Engineer: The target is a bacterial protein of the polyketide cyclase / dehydrase and lipid transport family.

Target sequence: MEIISESAATAIINAPIDSINLSEWLFNLKSHEYQACSKGHIAAGNSISTDGKRMSINVEQVADTLLVQHYIEETGEKDYCKVISNSDSFSPFGRTKLGIIWEIKVEKHTDKNSQFTNIVKVLMTDEFSSLLKTAGILDLTPVKTSMTQNVTAHNQEETPLFAKDIEIKALSGVWKNNN

Starting minibinder: MKLTDSQKALIEVLKAMKEKGFSNEEIIEILQSGDPSYVKNALKIEDGKILSKEELIKEIEKLLD

Structure prediction before any mutation:
Amino acid sequence: MEIISESAATAIINAPIDSINLSEWLFNLKSHEYQACSKGHIAAGNSISTDGKRMSINVEQVADTLLVQHYIEETGEKDYCKVISNSDSFSPFGRTKLGIIWEIKVEKHTDKNSQFTNIVKVLMTDEFSSLLKTAGILDLTPVKTSMTQNVTAHNQEETPLFAKDIEIKALSGVWKNNN
Amino acid sequence: MKLTDSQKALIEVLKAMKEKGFSNEEIIEILQSGDPSYVKNALKIEDGKILSKEELIKEIEKLLD
Repeated sequence: MEIISESAATAIINAPIDSINLSEWLFNLKSHEYQACSKGHIAAGNSISTDGKRMSINVEQVADTLLVQHYIEETGEKDYCKVISNSDSFSPFGRTKLGIIWEIKVEKHTDKNSQFTNIVKVLMTDEFSSLLKTAGILDLTPVKTSMTQNVTAHNQEETPLFAKDIEIKALSGVWKNNN
Repeated sequence: MKLTDSQKALIEVLKAMKEKGFSNEEIIEILQSGDPSYVKNALKIEDGKILSKEELIKEIEKLLD
């Protein structure tokens, strides 16, 4: 599948790396905590997918686009979490599907803090390709550029706020006994 | 009435999407389009039990009471 947008941002978590559990954070994030991490974050929920994998539902507005995401666990480790969604997207062009890969990782920075990296990739789908053709859009460069600008701005907003939520929870000791 | 964390989350999603102008029927279709387990798990529907769209809407309306 073709990548049409990719963004990454970093922030410092002022907690030791061994106090952090990214997969437990992502799959236990409450809706009000999610809402606090961006003006565009609308609602979140947690569940188990049809295939028995952990799943996080995220509803968010990014620029003029409403996204309903079903992030299903691909990798869920303390220091790396990767989730994949075939998201419903509602923009002025209409409803479509977007493939979205969300990756988060932490690396030791010092004994007392960690570097958090937040990565989002958007993948072309047959539905989105068809929507663009119906709209008469043959040159994808403006679409890719606009999407990358919007996703990057959103990623830059949410990343330090996610990092702060992780930091608060890490310092509370909630993941001390989680592997 | 005591709500589980999953039911609270589903209610938040429903309310948010209704503010965007979606009907309960549209919201259920969208959530099932992603993965049908989300609504089923929040409503505590047993594995293998299939509810009609109308039955799901009734259960959702009970949560919104």

Analyst: Every structure and binding outcome here comes from computation rather than experiment.

Engineer: The first round is Asp35Val/Ser37Leu/Tyr38Gln. The binder's loop residue Asp35 rests against target Ser49, Thr50 and Met55 and hydrogen-bonds to Thr50. In helix 3, Ser37 also bonds to Thr50, while Tyr38 lies against target Ser47 and Ile57. What does this do to binding?

Analyst: It greatly impairs predicted binding. No reliable pose emerges, so contacts cannot explain the loss. The starting design remains the current lead.

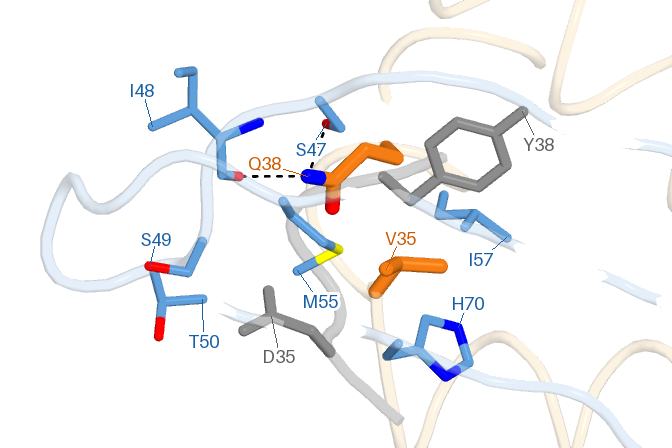
Asp35Val and Tyr38Gln near target Thr50, Met55 and Ile57, with old side chains gray, new ones orange and target residues blue. The close-ups each come from a single predicted structure, whose polar contacts are dashed; a bond that most other predictions lack is treated as absent in the text.

Engineer: Would one expect weaker predicted binding from Asp35Tyr alone, replacing that same partner of target Thr50?

Analyst: Yes, binding is predicted to weaken. Tyrosine leans on target Met55 and His70, and binder positions 35 and 37 both lose their bonds to Thr50. The large ring probably fits poorly beside that target loop.

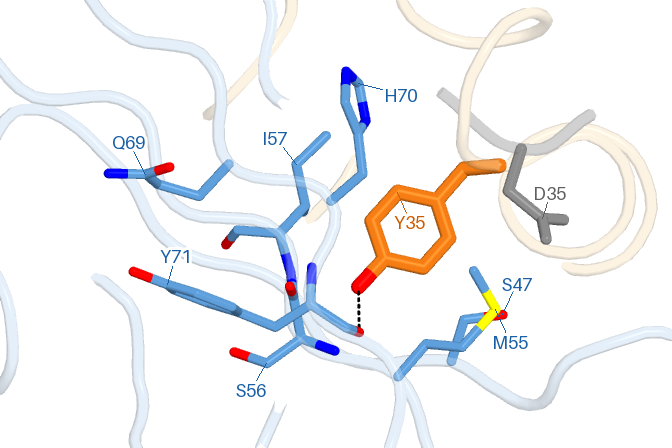
Asp35Tyr near target Met55 and His70.

Engineer: Judge Ile28Val/Ser37Ala. Ile28, in helix 2, has no lasting target contact, and Ser37 bonds to target Thr50. Does binding drop?

Analyst: No, predicted binding climbs, making this the current lead. Ala37 settles against target Ser49, while Val28 stays out of contact. A methyl group may suit this spot better than a hydroxyl that must shed water, though neither edit is tried alone.

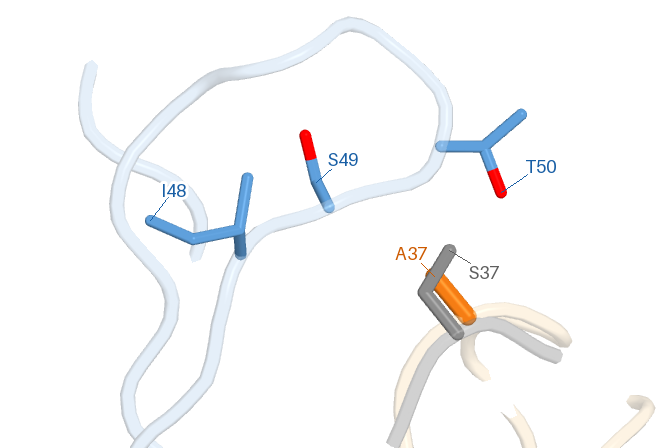
Ser37Ala beside target Ile48, Ser49 and Thr50.

Engineer: Glu12, in helix 1, hydrogen-bonds to target Ser31 and Gln35, and loop residue Phe22 covers target Leu66 and Phe90. How does predicted affinity change with Glu12Asp/Phe22Ser?

Analyst: Predicted affinity falls sharply. The shorter Asp12 reaches target Ser31 and Ala43 but loses the Gln35 bond, and Ser22 makes no stable contact. Uncovering the hydrophobic Leu66 and Phe90 is a plausible cost, but either edit could contribute.

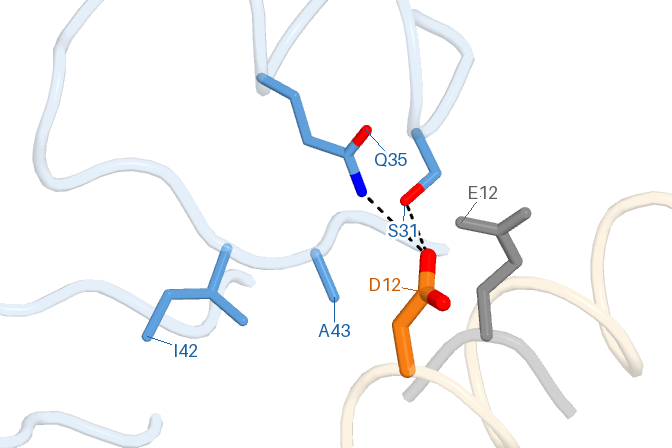
Glu12Asp near target Ser31, Gln35 and Ala43.

Engineer: Leu31, in helix 2, only grazes target Val68 and His70, while Asp35 holds target Thr50. What is the binding consequence of Leu31Lys/Asp35Leu?

Analyst: Decline, predicted to be steep. The binder shifts, neither new side chain keeps a target contact, and binder Ser33 loses its bond to target Lys97. Leucine's inability to replace the Thr50 bonds may contribute, as may the charge added at 31.

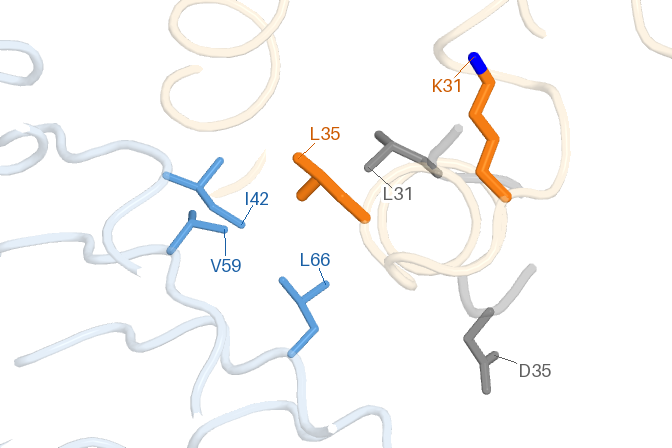
Asp35Leu and Leu31Lys with target Ile42, Val59 and Leu66, the old binder overlaid on the new pose.

Engineer: Ile30, in helix 2, sits against target Val68, Asp88 and Phe90. Would Ile30Asn likely compromise the binder's hold?

Analyst: Yes, the modelled hold weakens severely. Of those partners, asparagine keeps only Asp88. New hydrogen bonds elsewhere do not compensate, which suggests that Val68 and Phe90 need a well-fitting hydrophobic side chain across them.

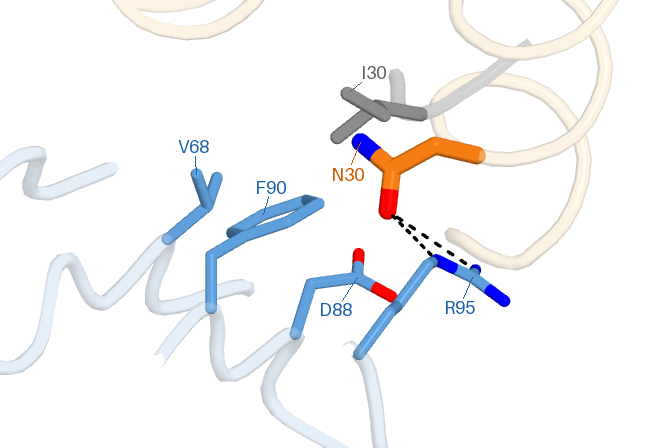
Ile30Asn among target Val68, Asp88 and Phe90.

Engineer: Val13, in helix 1, lightly brushes target Ala43, Ala44, Gly45, Ile57 and Val59. Explain what Val13Glu does to binding.

Analyst: It strongly impairs computed binding. Glutamate meets target Val68 and hydrogen-bonds to His70, while binder Ile30 loses touch with target Asp88. That bond probably cannot repay the cost of placing a charge on a largely nonpolar surface.

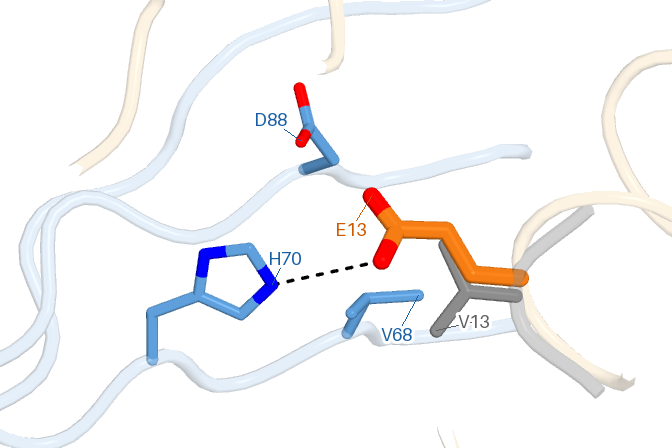
Val13Glu near target Val68, His70 and Asp88, the old binder overlaid on the new pose.

Engineer: This round is Leu31Lys/Ala37Ile. Leu31 skims target Val68 and His70, and Ala37 rests on target Ser49. Is this variant expected to bind less well than the current lead?

Analyst: Yes, it is predicted to bind far less well. There is no dependable pose to interpret. Isoleucine may be too bulky at 37, but Leu31Lys also appears in an earlier losing variant, so the cause stays open.

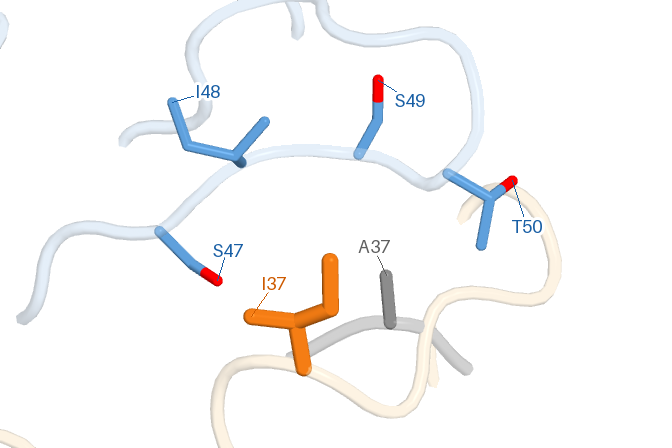
Ala37Ile beside target Ser47, Ile48, Ser49 and Thr50.

Engineer: Judge Ile30Tyr/Ser33Gln/Asp35Arg. Ile30 spans target Val68, Asp88 and Phe90, Ser33 in helix 2 bonds to target Lys97, and Asp35 to target Thr50. Does binding drop?

Analyst: Yes, predicted binding drops a long way. The binder moves, and Tyr30 bonds to target Asp88 and touches Phe90 but misses Val68. Gln33 and Arg35 find no steady partners, and binder Glu29 loses its salt bridge to target Arg95. Together, the larger side chains probably cannot fit the original arrangement.

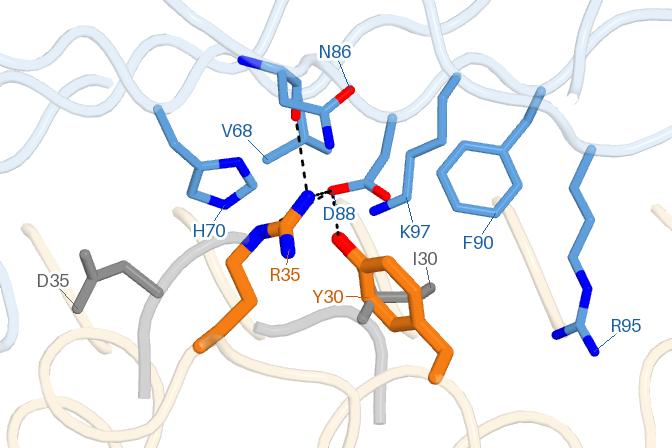
Ile30Tyr and Asp35Arg with target Val68, Asp88, Phe90 and Lys97.

Engineer: Glu12 bonds to target Ser31 and Gln35, Glu29 in helix 2 pairs with target Arg95, and Asp35 holds target Thr50. Would Glu12Ser/Glu29Ile/Asp35Thr likely compromise the hold?

Analyst: Yes, it is expected to suffer badly. No trustworthy pose remains to show why. Removing these acidic side chains may release several polar anchors at once.

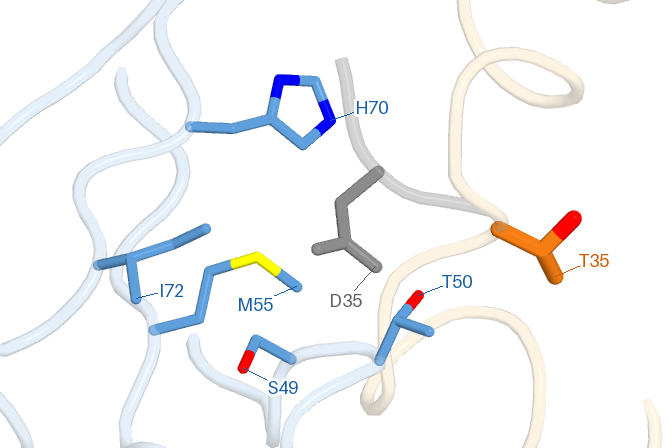
Asp35Thr near target Ser49, Thr50 and Met55, the variant overlaid on the earlier design's pose.

Engineer: Met17, in helix 1, makes only glancing contact with target Val68. What does Met17Leu do to binding?

Analyst: It enhances predicted binding and joins the current lead. Leu17 lightly touches target Val59, Leu66 and Val68. Binder Val13 now settles on Val59, and Ser33 gains a bond to target Asp88. The branched, less flexible leucine may help seat the helix on this hydrophobic patch.

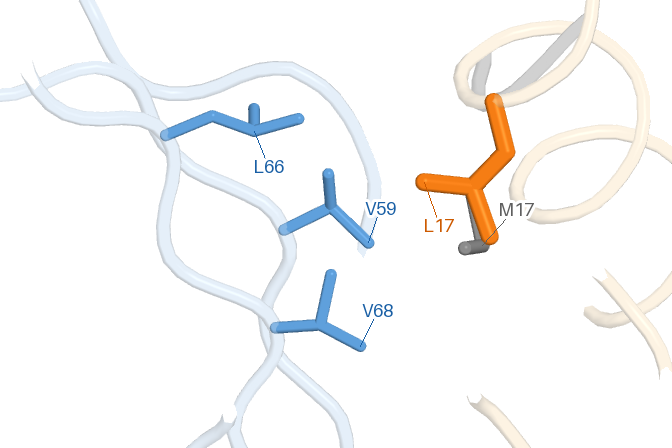
Met17Leu near target Val59, Leu66 and Val68.

Engineer: Tyr38 lies against target Ser47 and Ile57, while the binder's loop residues Lys44 and Glu46 have no stable target contact. Describe the change in predicted affinity from Tyr38Phe/Lys44Gly/Glu46Pro.

Analyst: Predicted affinity rises, and all three edits enter the current lead. Phe38 keeps the Ile57 contact, and binder Ala9 now meets target Gly45. Gly44 and Pro46 remain off the interface. The tyrosine hydroxyl seems dispensable, and the loop edits may alter the backbone, but their shares cannot be separated.

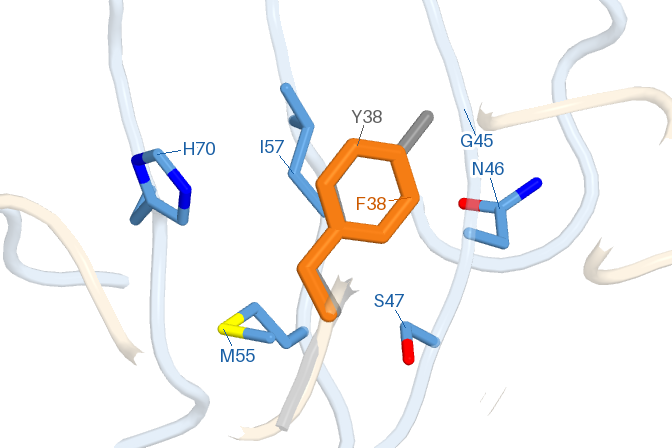
Tyr38Phe near target Ser47, Met55 and Ile57.

Engineer: Leu17 brushes target Val59, Leu66 and Val68, Gly34 in helix 2 grazes target His70, Asp88 and Lys97, and Ala37 rests on target Ser49. What follows from Leu17Met/Gly34Ala/Ala37Ser?

Analyst: Decline, and a large one in the predictions. Ala34 presses on His70, Met17 and Ser37 make only faint contacts, and binder Val13 moves from target Val59 to Ala43 and Ala44. Undoing two earlier edits may hurt, as may adding bulk at 34.

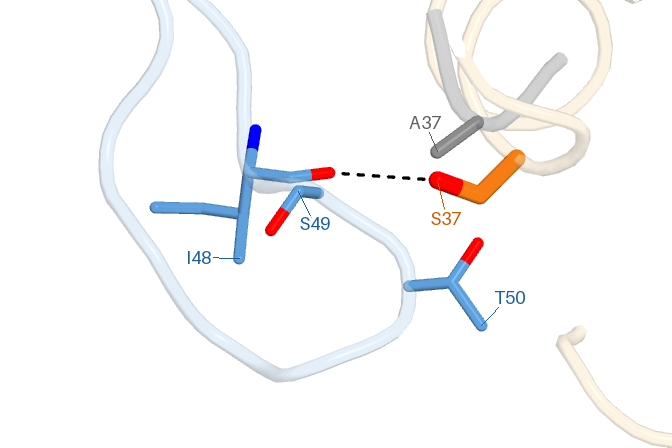
Ala37Ser beside target Ile48, Ser49 and Thr50.

Engineer: Leu17 skims that same hydrophobic patch, Asp35 bonds to target Thr50, and Phe38 lies on target Ile57. Is the Leu17Ile/Asp35His/Phe38Ile variant expected to bind less well than the current lead?

Analyst: No, comparable binding is predicted, and the current lead stays. Ile17 contacts target Val59 and Val68, and Ile38 contacts target Met55 and Ile57. His35 loses the hydrogen bonds but still sits against target Ser49, Thr50 and Met55. Added hydrophobic packing may offset that loss, so aspartate does not appear indispensable.

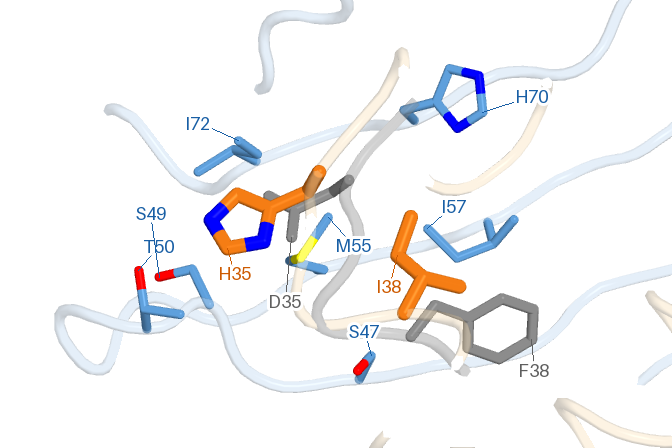
Asp35His and Phe38Ile near target Ser49, Thr50, Met55 and Ile57.

Engineer: Judge Ala9Gly/Gly34Thr/Asn41Ile. Ala9 in helix 1 meets target Gly45, Gly34 grazes target His70, Asp88 and Lys97, and Asn41 in helix 3 bonds to target Ser47 and the Ile48 backbone. Does binding drop?

Analyst: Yes, modelled binding drops heavily. Gly9 and Ile41 hardly reach the target, and Thr34 presses on His70. Binder Lys20 loses its bond to target Gln61, and Ser33 its backbone bond to Lys97. Crowding at 34 and the missing asparagine bonds are both plausible causes.

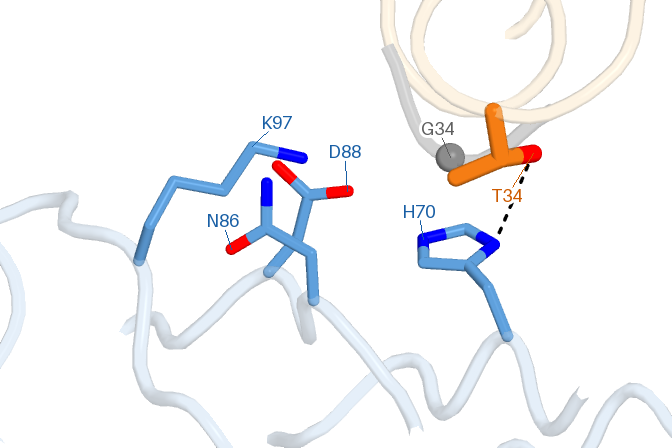
Gly34Thr near target His70, Asp88 and Lys97.

Engineer: Which design is best overall?

Analyst: The one carrying Met17Leu/Ile28Val/Ser37Ala/Tyr38Phe/Lys44Gly/Glu46Pro. It is predicted to bind far better than the start, with a confidently modelled interface.

Final sequence: MKLTDSQKALIEVLKALKEKGFSNEEIVEILQSGDPAFVKNALGIPDGKILSKEELIKEIEKLLD

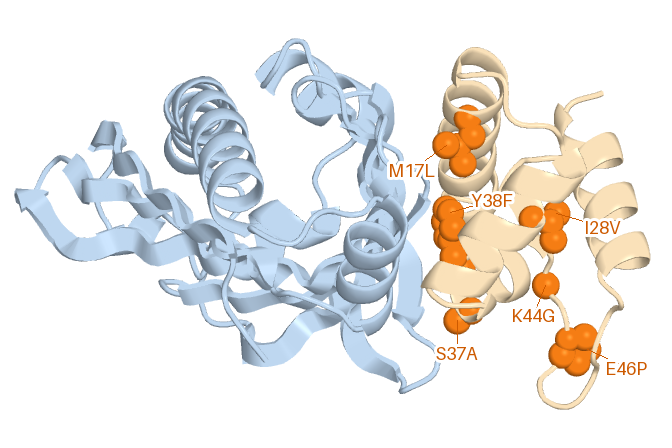
The whole final complex, with the target pale blue, the binder pale orange and side chains that differ from the start as orange spheres.

Engineer: What does this target want from a binder?

Analyst: The predictions favor hydrophobic side chains over the target's strands: Ile30 on Val68 and Phe90, Phe22 on Leu66 and Phe90, Val13 and Leu17 near Val59, and a nonpolar residue such as Phe38 on Ile57. Single edits support this most directly at binder positions 13, 17 and 30.

Around that core, they favor keeping polar links from binder to target: Glu12 to Ser31, Lys20 to Gln61, Glu29 to Arg95, Ser33 to Lys97, and Asn41 to Ser47 and Ile48. Binder position 35 does best fitted against target Ser49, Thr50 and Met55, as aspartate is and histidine can be alongside other edits. Small residues appear preferable at 34 and 37, though that evidence, like that for most polar links, comes from combined edits or contacts alone.

The predictions disfavor a negative charge at 13, a small polar residue at 30 and tyrosine at 35, and more tentatively lysine at 31 or added bulk at 34 and 37.